Researcher: The target is a DUF493 domain-containing protein from Cytophagales.

Target sequence: MGTEEFYASLRQKLEETNQYPVMYMFKFIVPTLTNKAAEVTALFGKDANITSRQSSNGKFTSITVRLVMLSSDEIIEKYQQVGKIEGVIML

Starting nanobody, numbered sequentially like the target: QVQLVESGGGLVQPGGSLRLSCAASGFDFSRMLENWYRQVPGQGLEWVTSIGPFGFASYADSVKGRFTVSRDNPKSTVSLQMNSLKPEDTGVYYCMAIDVDDFDQLHWGQGTQVTVSS

Predicted complex (target, then binder):
Amino acid sequence: MGTEEFYASLRQKLEETNQYPVMYMFKFIVPTLTNKAAEVTALFGKDANITSRQSSNGKFTSITVRLVMLSSDEIIEKYQQVGKIEGVIML
Amino acid sequence: QVQLVESGGGLVQPGGSLRLSCAASGFDFSRMLENWYRQVPGQGLEWVTSIGPFGFASYADSVKGRFTVSRDNPKSTVSLQMNSLKPEDTGVYYCMAIDVDDFDQLHWGQGTQVTVSS
Repeated sequence: MGTEEFYASLRQKLEETNQYPVMYMFKFIVPTLTNKAAEVTALFGKDANITSRQSSNGKFTSITVRLVMLSSDEIIEKYQQVGKIEGVIML
Repeated sequence: QVQLVESGGGLVQPGGSLRLSCAASGFDFSRMLENWYRQVPGQGLEWVTSIGPFGFASYADSVKGRFTVSRDNPKSTVSLQMNSLKPEDTGVYYCMAIDVDDFDQLHWGQGTQVTVSS
């Protein structure tokens, strides 16, 4: 599945499953002890509720971002912005 | 009770293809990061690919462009399409699920053998 086809499918699912505005939850996994967590969190403003938790071996950090999103387009834009950061697993 | 069952392994010639499947039961599949790992003879366990609940996929450099992971949440299955197989892809392939909110809960399948032999 190509990248454009993937995002078109994701947009459709987001529109079918949510009413906007929605409190959306993003989840990401990054390596601990890198700048990646800071790079991810910098993409979200002060209105986002951001929490994190390390894996049991301490090598990875799970980042949860809760933020009110006004549209499926805004959600997709955030995924595209985070996707440019190498080494981030988008959940 | 949580179960992951892999299938689809076998013997294939170099350049060939296989499709692995992982059937999941006993947990909320929609909340899981699904992973494929492989045990290559003489090497440790190697991460192959991951796919998140929304279908975002990540791949090891050694398989990019050759392997495609997919998931079907309604059917609680993860699939791995392996193309252009090489002898170095030989190994036991494991499906692994991890709760995105609780990284301490790992669920492993029993593995399926993939043999790429000329």

Modeller: All structures and outcomes here are predictions from a structural model, plausible but not verified by measurement.

Researcher: What does F to H at position 54, in the binder's CDR2, do?

Modeller: It gives a predicted gain and becomes the reference. Phenylalanine rests against target L10 and L91, whereas histidine only grazes F6, Y24, Y79 and L91. Lighter contact doesn't explain a gain, though a smaller, more polar ring may suit this spot.

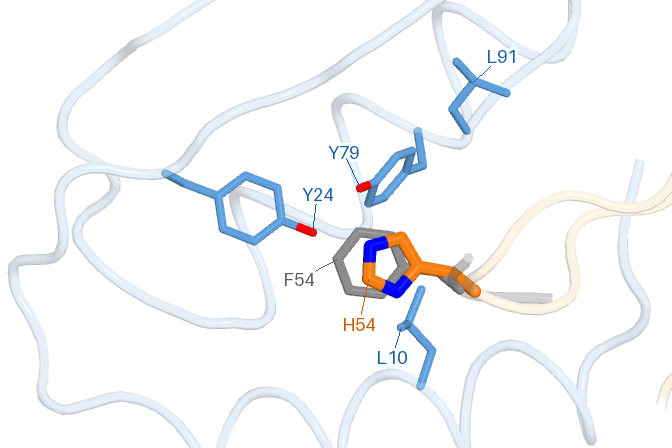
F to H at position 54 beside target L10, Y24, Y79 and L91, with the old side chain gray, the new one orange and target residues blue. Only one of the repeated predictions is pictured each time, with dashes for its possible hydrogen bonds; a bond that most other predictions lack is treated as absent in the text.

Researcher: And F to I at position 103, in CDR3?

Modeller: Computed binding goes up, so isoleucine stays. The ring spreads across target I29, Q54, S55, F60 and S62, while isoleucine lies against just S55 and S62. A more compact hydrophobic group may fit this edge of the target's strands more easily.

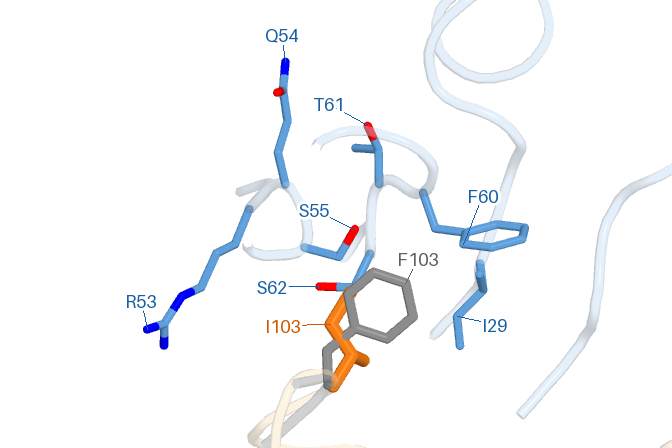
F to I at position 103, near target I29, S55, F60 and S62.

Researcher: The next round is S to N at position 58, in CDR2.

Modeller: That ranks better and joins the reference. Serine brushes target V88, and asparagine brushes I89 too. Its longer reach and its amide could suit the exposed backbone of that strand, although the contacts are faint here.

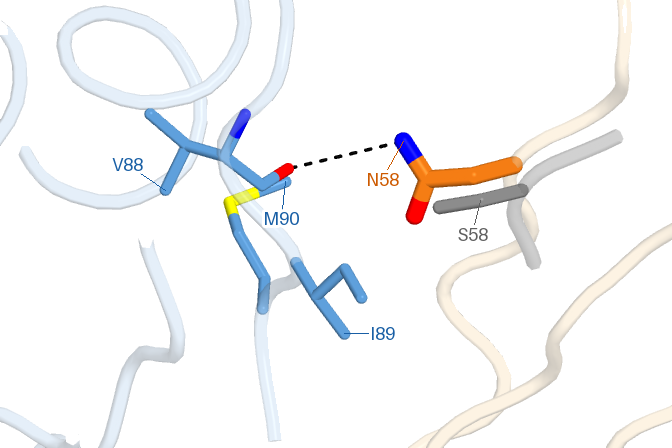
S to N at position 58, with target V88, I89 and M90.

Researcher: What about H to E at position 54?

Modeller: A large predicted loss, so histidine remains. Glutamate trades the ring's light contacts for a salt bridge with target K13. Elsewhere the binder gains some packing, but its V100 leaves target K27 and its D102 loses a salt bridge with target R53. A negative charge probably sits poorly beside this largely hydrophobic patch.

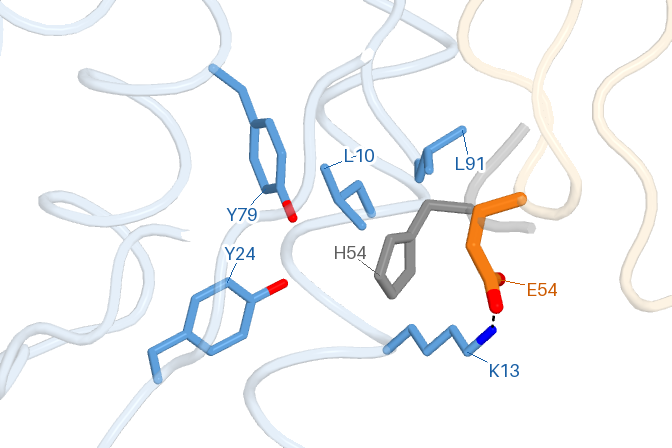
H to E at position 54, among target L10, K13, Y24, Y79 and L91.

Researcher: How does A to T at position 57, in CDR2, fare?

Modeller: It is predicted to bind worse and is dropped. Neither residue holds a contact with the target, yet CDR3 loses its salt bridges to target K27 and R53. The effect looks indirect, perhaps from the branched side chain altering how CDR2 sits.

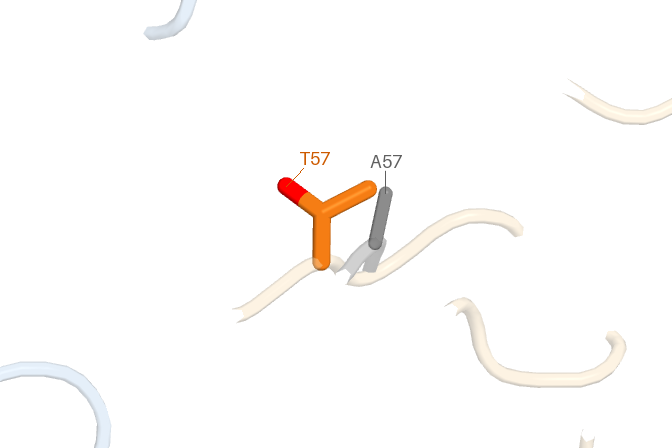
A to T at position 57, with no target residue close enough to draw.

Researcher: Staying in CDR2, P to F at position 53?

Modeller: Computed binding falls sharply, and proline is kept. Proline nestles against target L91, which the larger phenylalanine hardly reaches. Proline also restricts the backbone, so it may hold the loop in a useful shape.

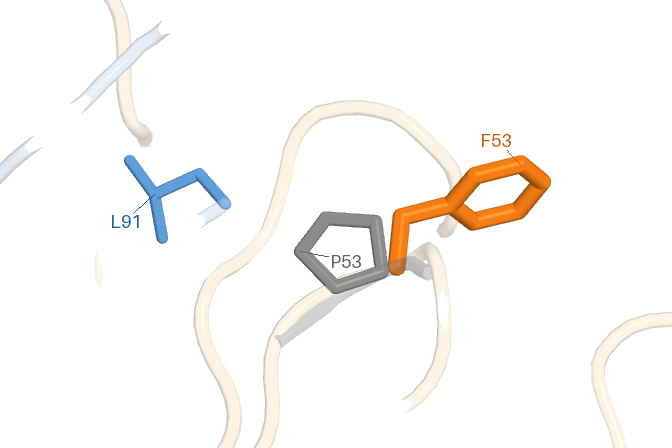
P to F at position 53, next to target L91.

Researcher: What happens with D to G at position 104, in CDR3?

Modeller: It ranks far worse, so aspartate stays. Aspartate forms a salt bridge with target R53, lies against S55 and S56, and hydrogen-bonds to both the side chain and backbone of S56. Glycine merely skims the two serines, apparently removing a polar anchor on that loop.

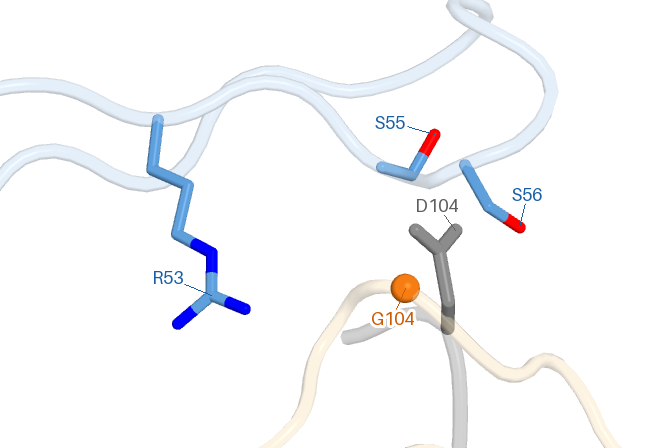
D to G at position 104, with target R53, S55 and S56.

Researcher: Take two CDR3 mutations together: I to L at position 98 and I to L at position 103.

Modeller: The pair brings a predicted loss and is set aside. Both leucines gain contact with target F60, but the binder shifts. It picks up contacts along target I85 to G87, while its L33 leaves target L91 and its V100 and D101 leave target K27. Those losses may outweigh the gains, and neither mutation can be blamed alone.

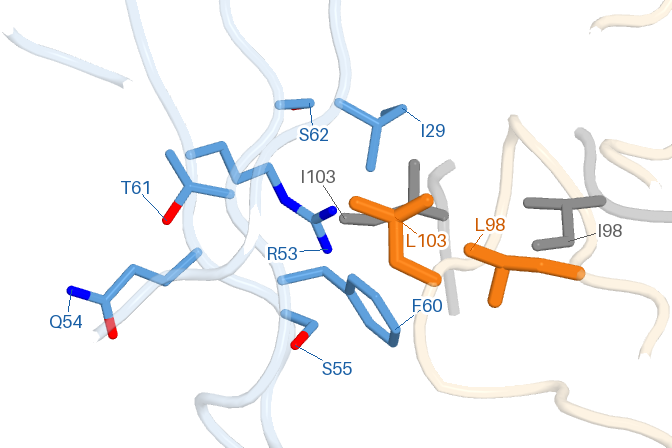
I to L at positions 98 and 103, near target I29, S55, F60 and S62.

Researcher: And L to A at position 33, in CDR1, with I to L at position 103?

Modeller: This pair is predicted to bind better and forms the new reference. Alanine keeps contact with target I89 but gives up L91. Leucine adds target F60 and T61 to the I29, S55 and S62 that isoleucine now touches. The binder shifts, losing salt bridges to target K27 and R53, while its W47 meets target E86 and G87 and its F56 reaches target L91. A smaller residue at 33 may allow that seating, but the credit belongs to the pair.

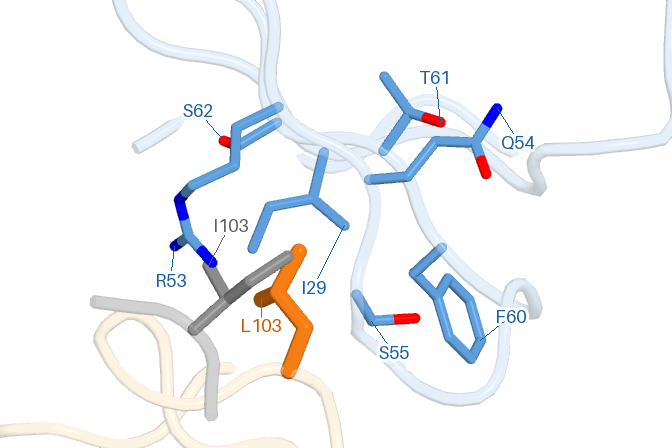
I to L at position 103, with target I29, S55, F60, T61 and S62.

Researcher: What about I to L at position 98 alone, on this reference?

Modeller: Computed binding is essentially unchanged, so isoleucine stays. Both isomers lie against target F60. Leucine adds target I29, but binder L103 loses target T61, which looks like an even trade.

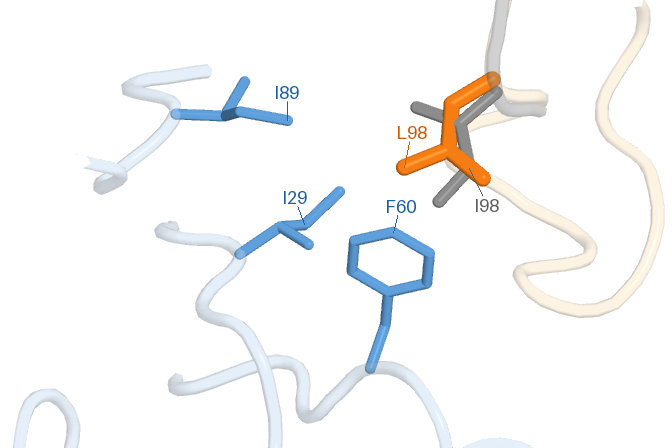
I to L at position 98, near target I29, F60 and I89.

Researcher: Next, G to M at position 55, in CDR2, with L to Q at position 103.

Modeller: They rank about level with the reference and aren't adopted. Methionine leans on target F6, which glycine only grazes. Glutamine keeps target I29 and F60, gives up S55, T61 and S62, and hydrogen-bonds to R53. Polar contact may offset lost packing, though one mutation could be masking the other.

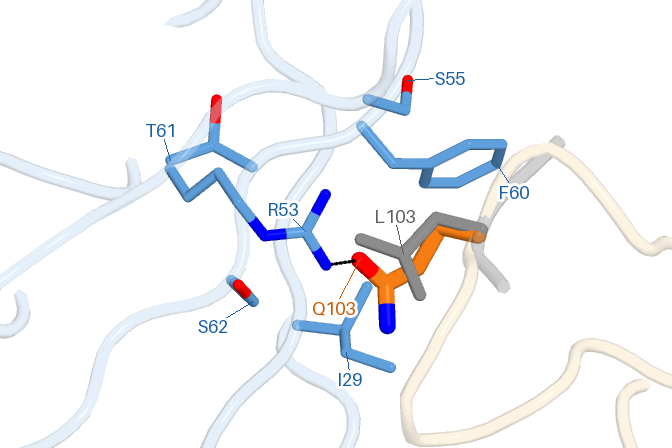
L to Q at position 103, with target I29, R53, S55, F60 and S62.

Researcher: How about F to Y at position 56, in CDR2?

Modeller: The predicted loss is large, and phenylalanine is retained. Its ring sits among target F6, Y7, L10, Y79, M90 and L91, a hydrophobic pocket lined mainly by helix residues. With tyrosine, the model cannot place the binder reliably. Presumably the pocket has no room or partner for the added hydroxyl.

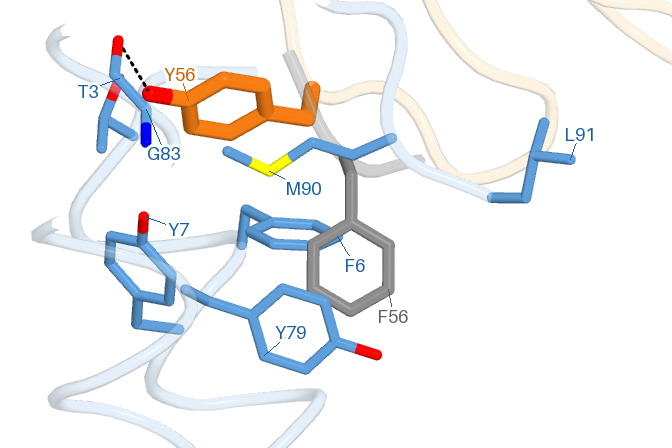
F to Y at position 56, among target F6, Y7, Y79, M90 and L91.

Researcher: What of M to Y at position 32, in CDR1, with Y to R at position 59, in CDR2?

Modeller: Computed binding goes up, and both enter the reference. Position 32 has no lasting target contact either way. Tyrosine 59 brushes target E86, and arginine brushes T3 and G83 as well. Binder S50 also gains a hydrogen bond to the backbone of target V88. A positive charge near E86 may help, but no salt bridge appears and neither mutation is isolated.

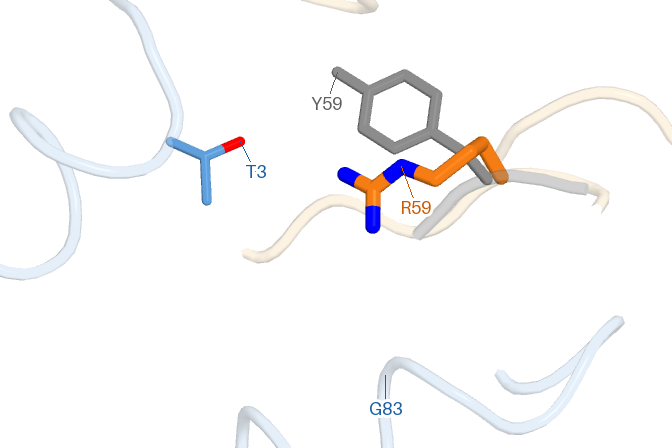
Y to R at position 59, near target T3 and G83.

Researcher: And A to N at position 33?

Modeller: That is predicted to bind much worse, so alanine stays. Alanine now only skims target I89 and L91, while asparagine presses on I89. Binder S50 loses its backbone hydrogen bond, and CDR3 loses some packing on target I29 and T61. Extra bulk, polar at that, may push the surfaces apart.

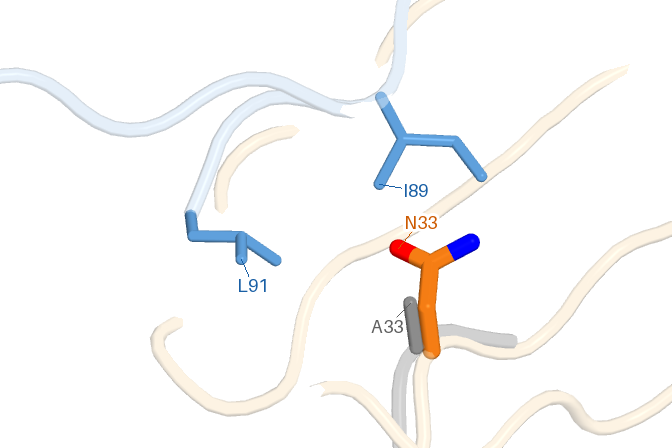
A to N at position 33, beside target I89 and L91.

Researcher: Consider S to Y at position 50, in CDR2, with D to R at position 101, in CDR3.

Modeller: Together they rank far worse and are discarded. Tyrosine keeps contact with target I89 but hydrogen-bonds to the backbone of M90 instead of V88. Arginine loses aspartate's faint contacts with target K27 and R53, possibly through repulsion. Binder N58 also loses its hydrogen bonds to the backbone of target I85 and V88, gaining one to G83. Either mutation could be responsible.

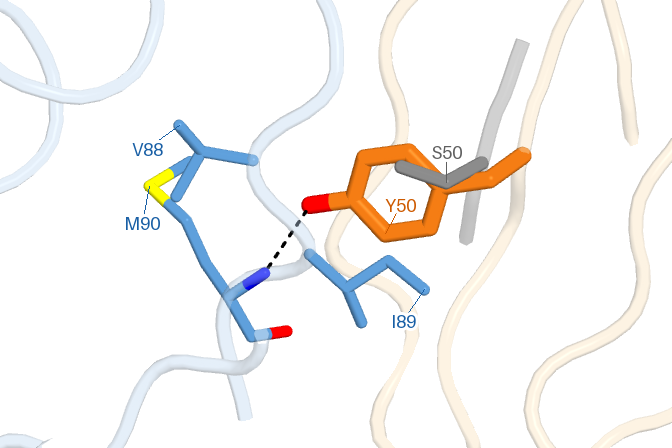
S to Y at position 50, along target V88, I89 and M90.

Researcher: What about A to I at position 33 with F to W at position 56?

Modeller: Computed binding drops steeply, leaving the reference as it is. Isoleucine makes firmer contact with target I89 and L91. Tryptophan hydrogen-bonds to target Y7 and reaches G83, but loses L10, Y79 and L91. Binder S50's hydrogen bond goes too. Both residues may be too large, though their effects can't be separated.

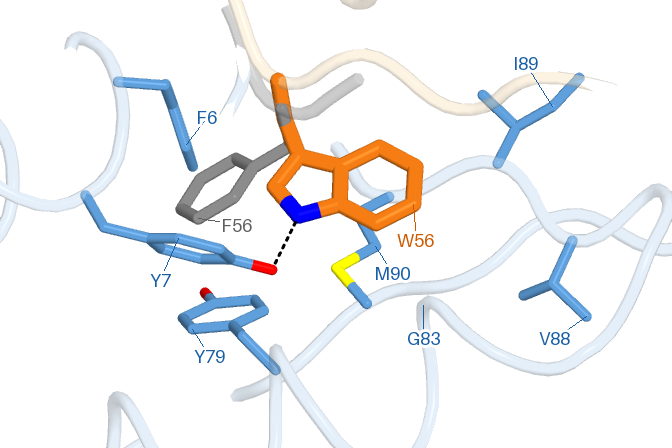
F to W at position 56, with target F6, Y7, Y79, G83 and M90.

Researcher: And N to F at position 58?

Modeller: Another large predicted loss, so asparagine remains. By now it lies against target G83 and hydrogen-bonds to the backbone of I85 and V88. With phenylalanine, no dependable binding position emerges. The ring cannot make those bonds and probably crowds the loop.

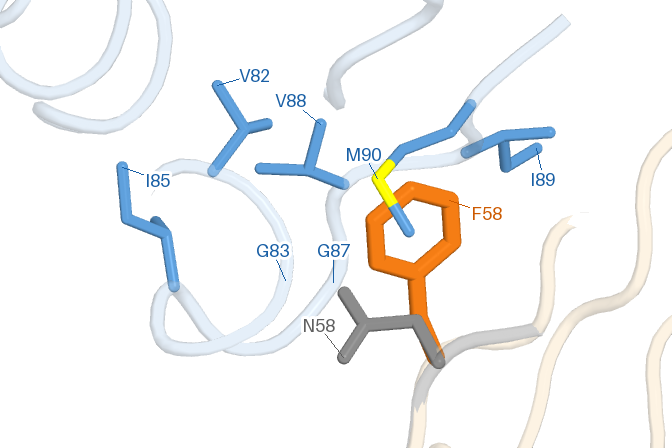
N to F at position 58, laid onto the earlier design's pose near target G83, I85 and V88.

Researcher: What does D to E at position 101 do?

Modeller: Predicted binding holds about steady, and aspartate is kept. It grazes target K27 and R53, while glutamate grazes only R53. The same charge with a longer reach seems to matter little at so loose a contact.

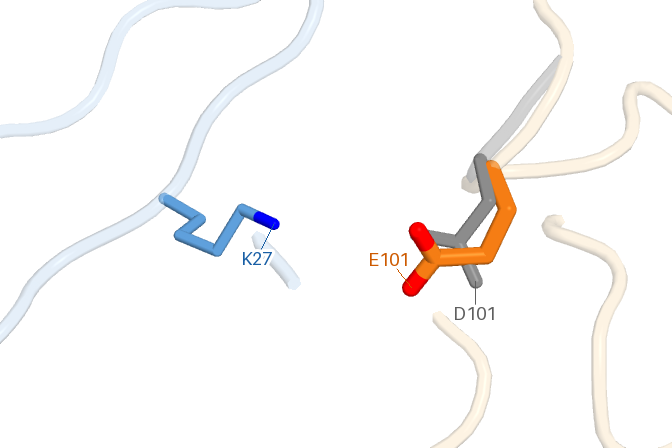
D to E at position 101, near target K27.

Researcher: Which design comes out best overall?

Modeller: The reference carrying Y32, A33, H54, N58, R59 and L103. It ranks far better than the start, with a confidently predicted interface.

Its sequence: QVQLVESGGGLVQPGGSLRLSCAASGFDFSRYAENWYRQVPGQGLEWVTSIGPHGFANRADSVKGRFTVSRDNPKSTVSLQMNSLKPEDTGVYYCMAIDVDDLDQLHWGQGTQVTVSS

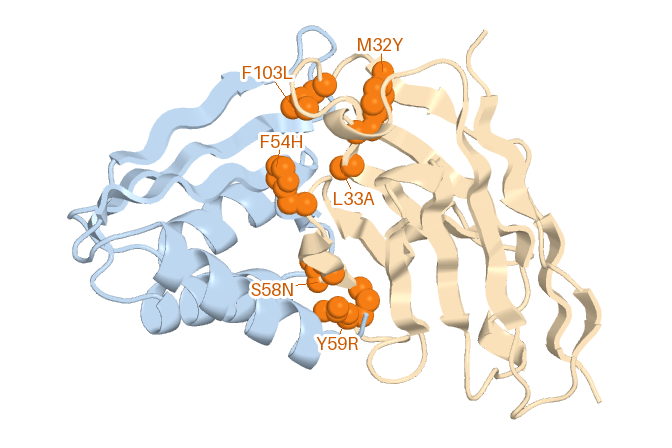
The whole final complex, target pale blue and binder pale orange, with side chains that differ from the start as orange spheres.

Researcher: What does this target want from a binder?

Modeller: The predictions favor phenylalanine at binder position 56, filling the pocket around target F6, Y7, L10, Y79 and M90, with proline at 53 against target L91. They favor small polar residues, S50 and N58, that hydrogen-bond to the target backbone at V88 and, for N58, I85. Position 33 does best kept small, and 54 with histidine. In CDR3 they favor aliphatic residues at 98, 100 and 103 over target I29 and F60, and aspartate at 104 bonding to target S56 and N57.

They disfavor larger rings at 56, aromatic replacements at 53 or 58, extra bulk at 33, glutamate at 54, threonine at 57 and glycine at 104. A new salt bridge or extra packing is no assurance of a predicted gain when it disturbs contacts elsewhere.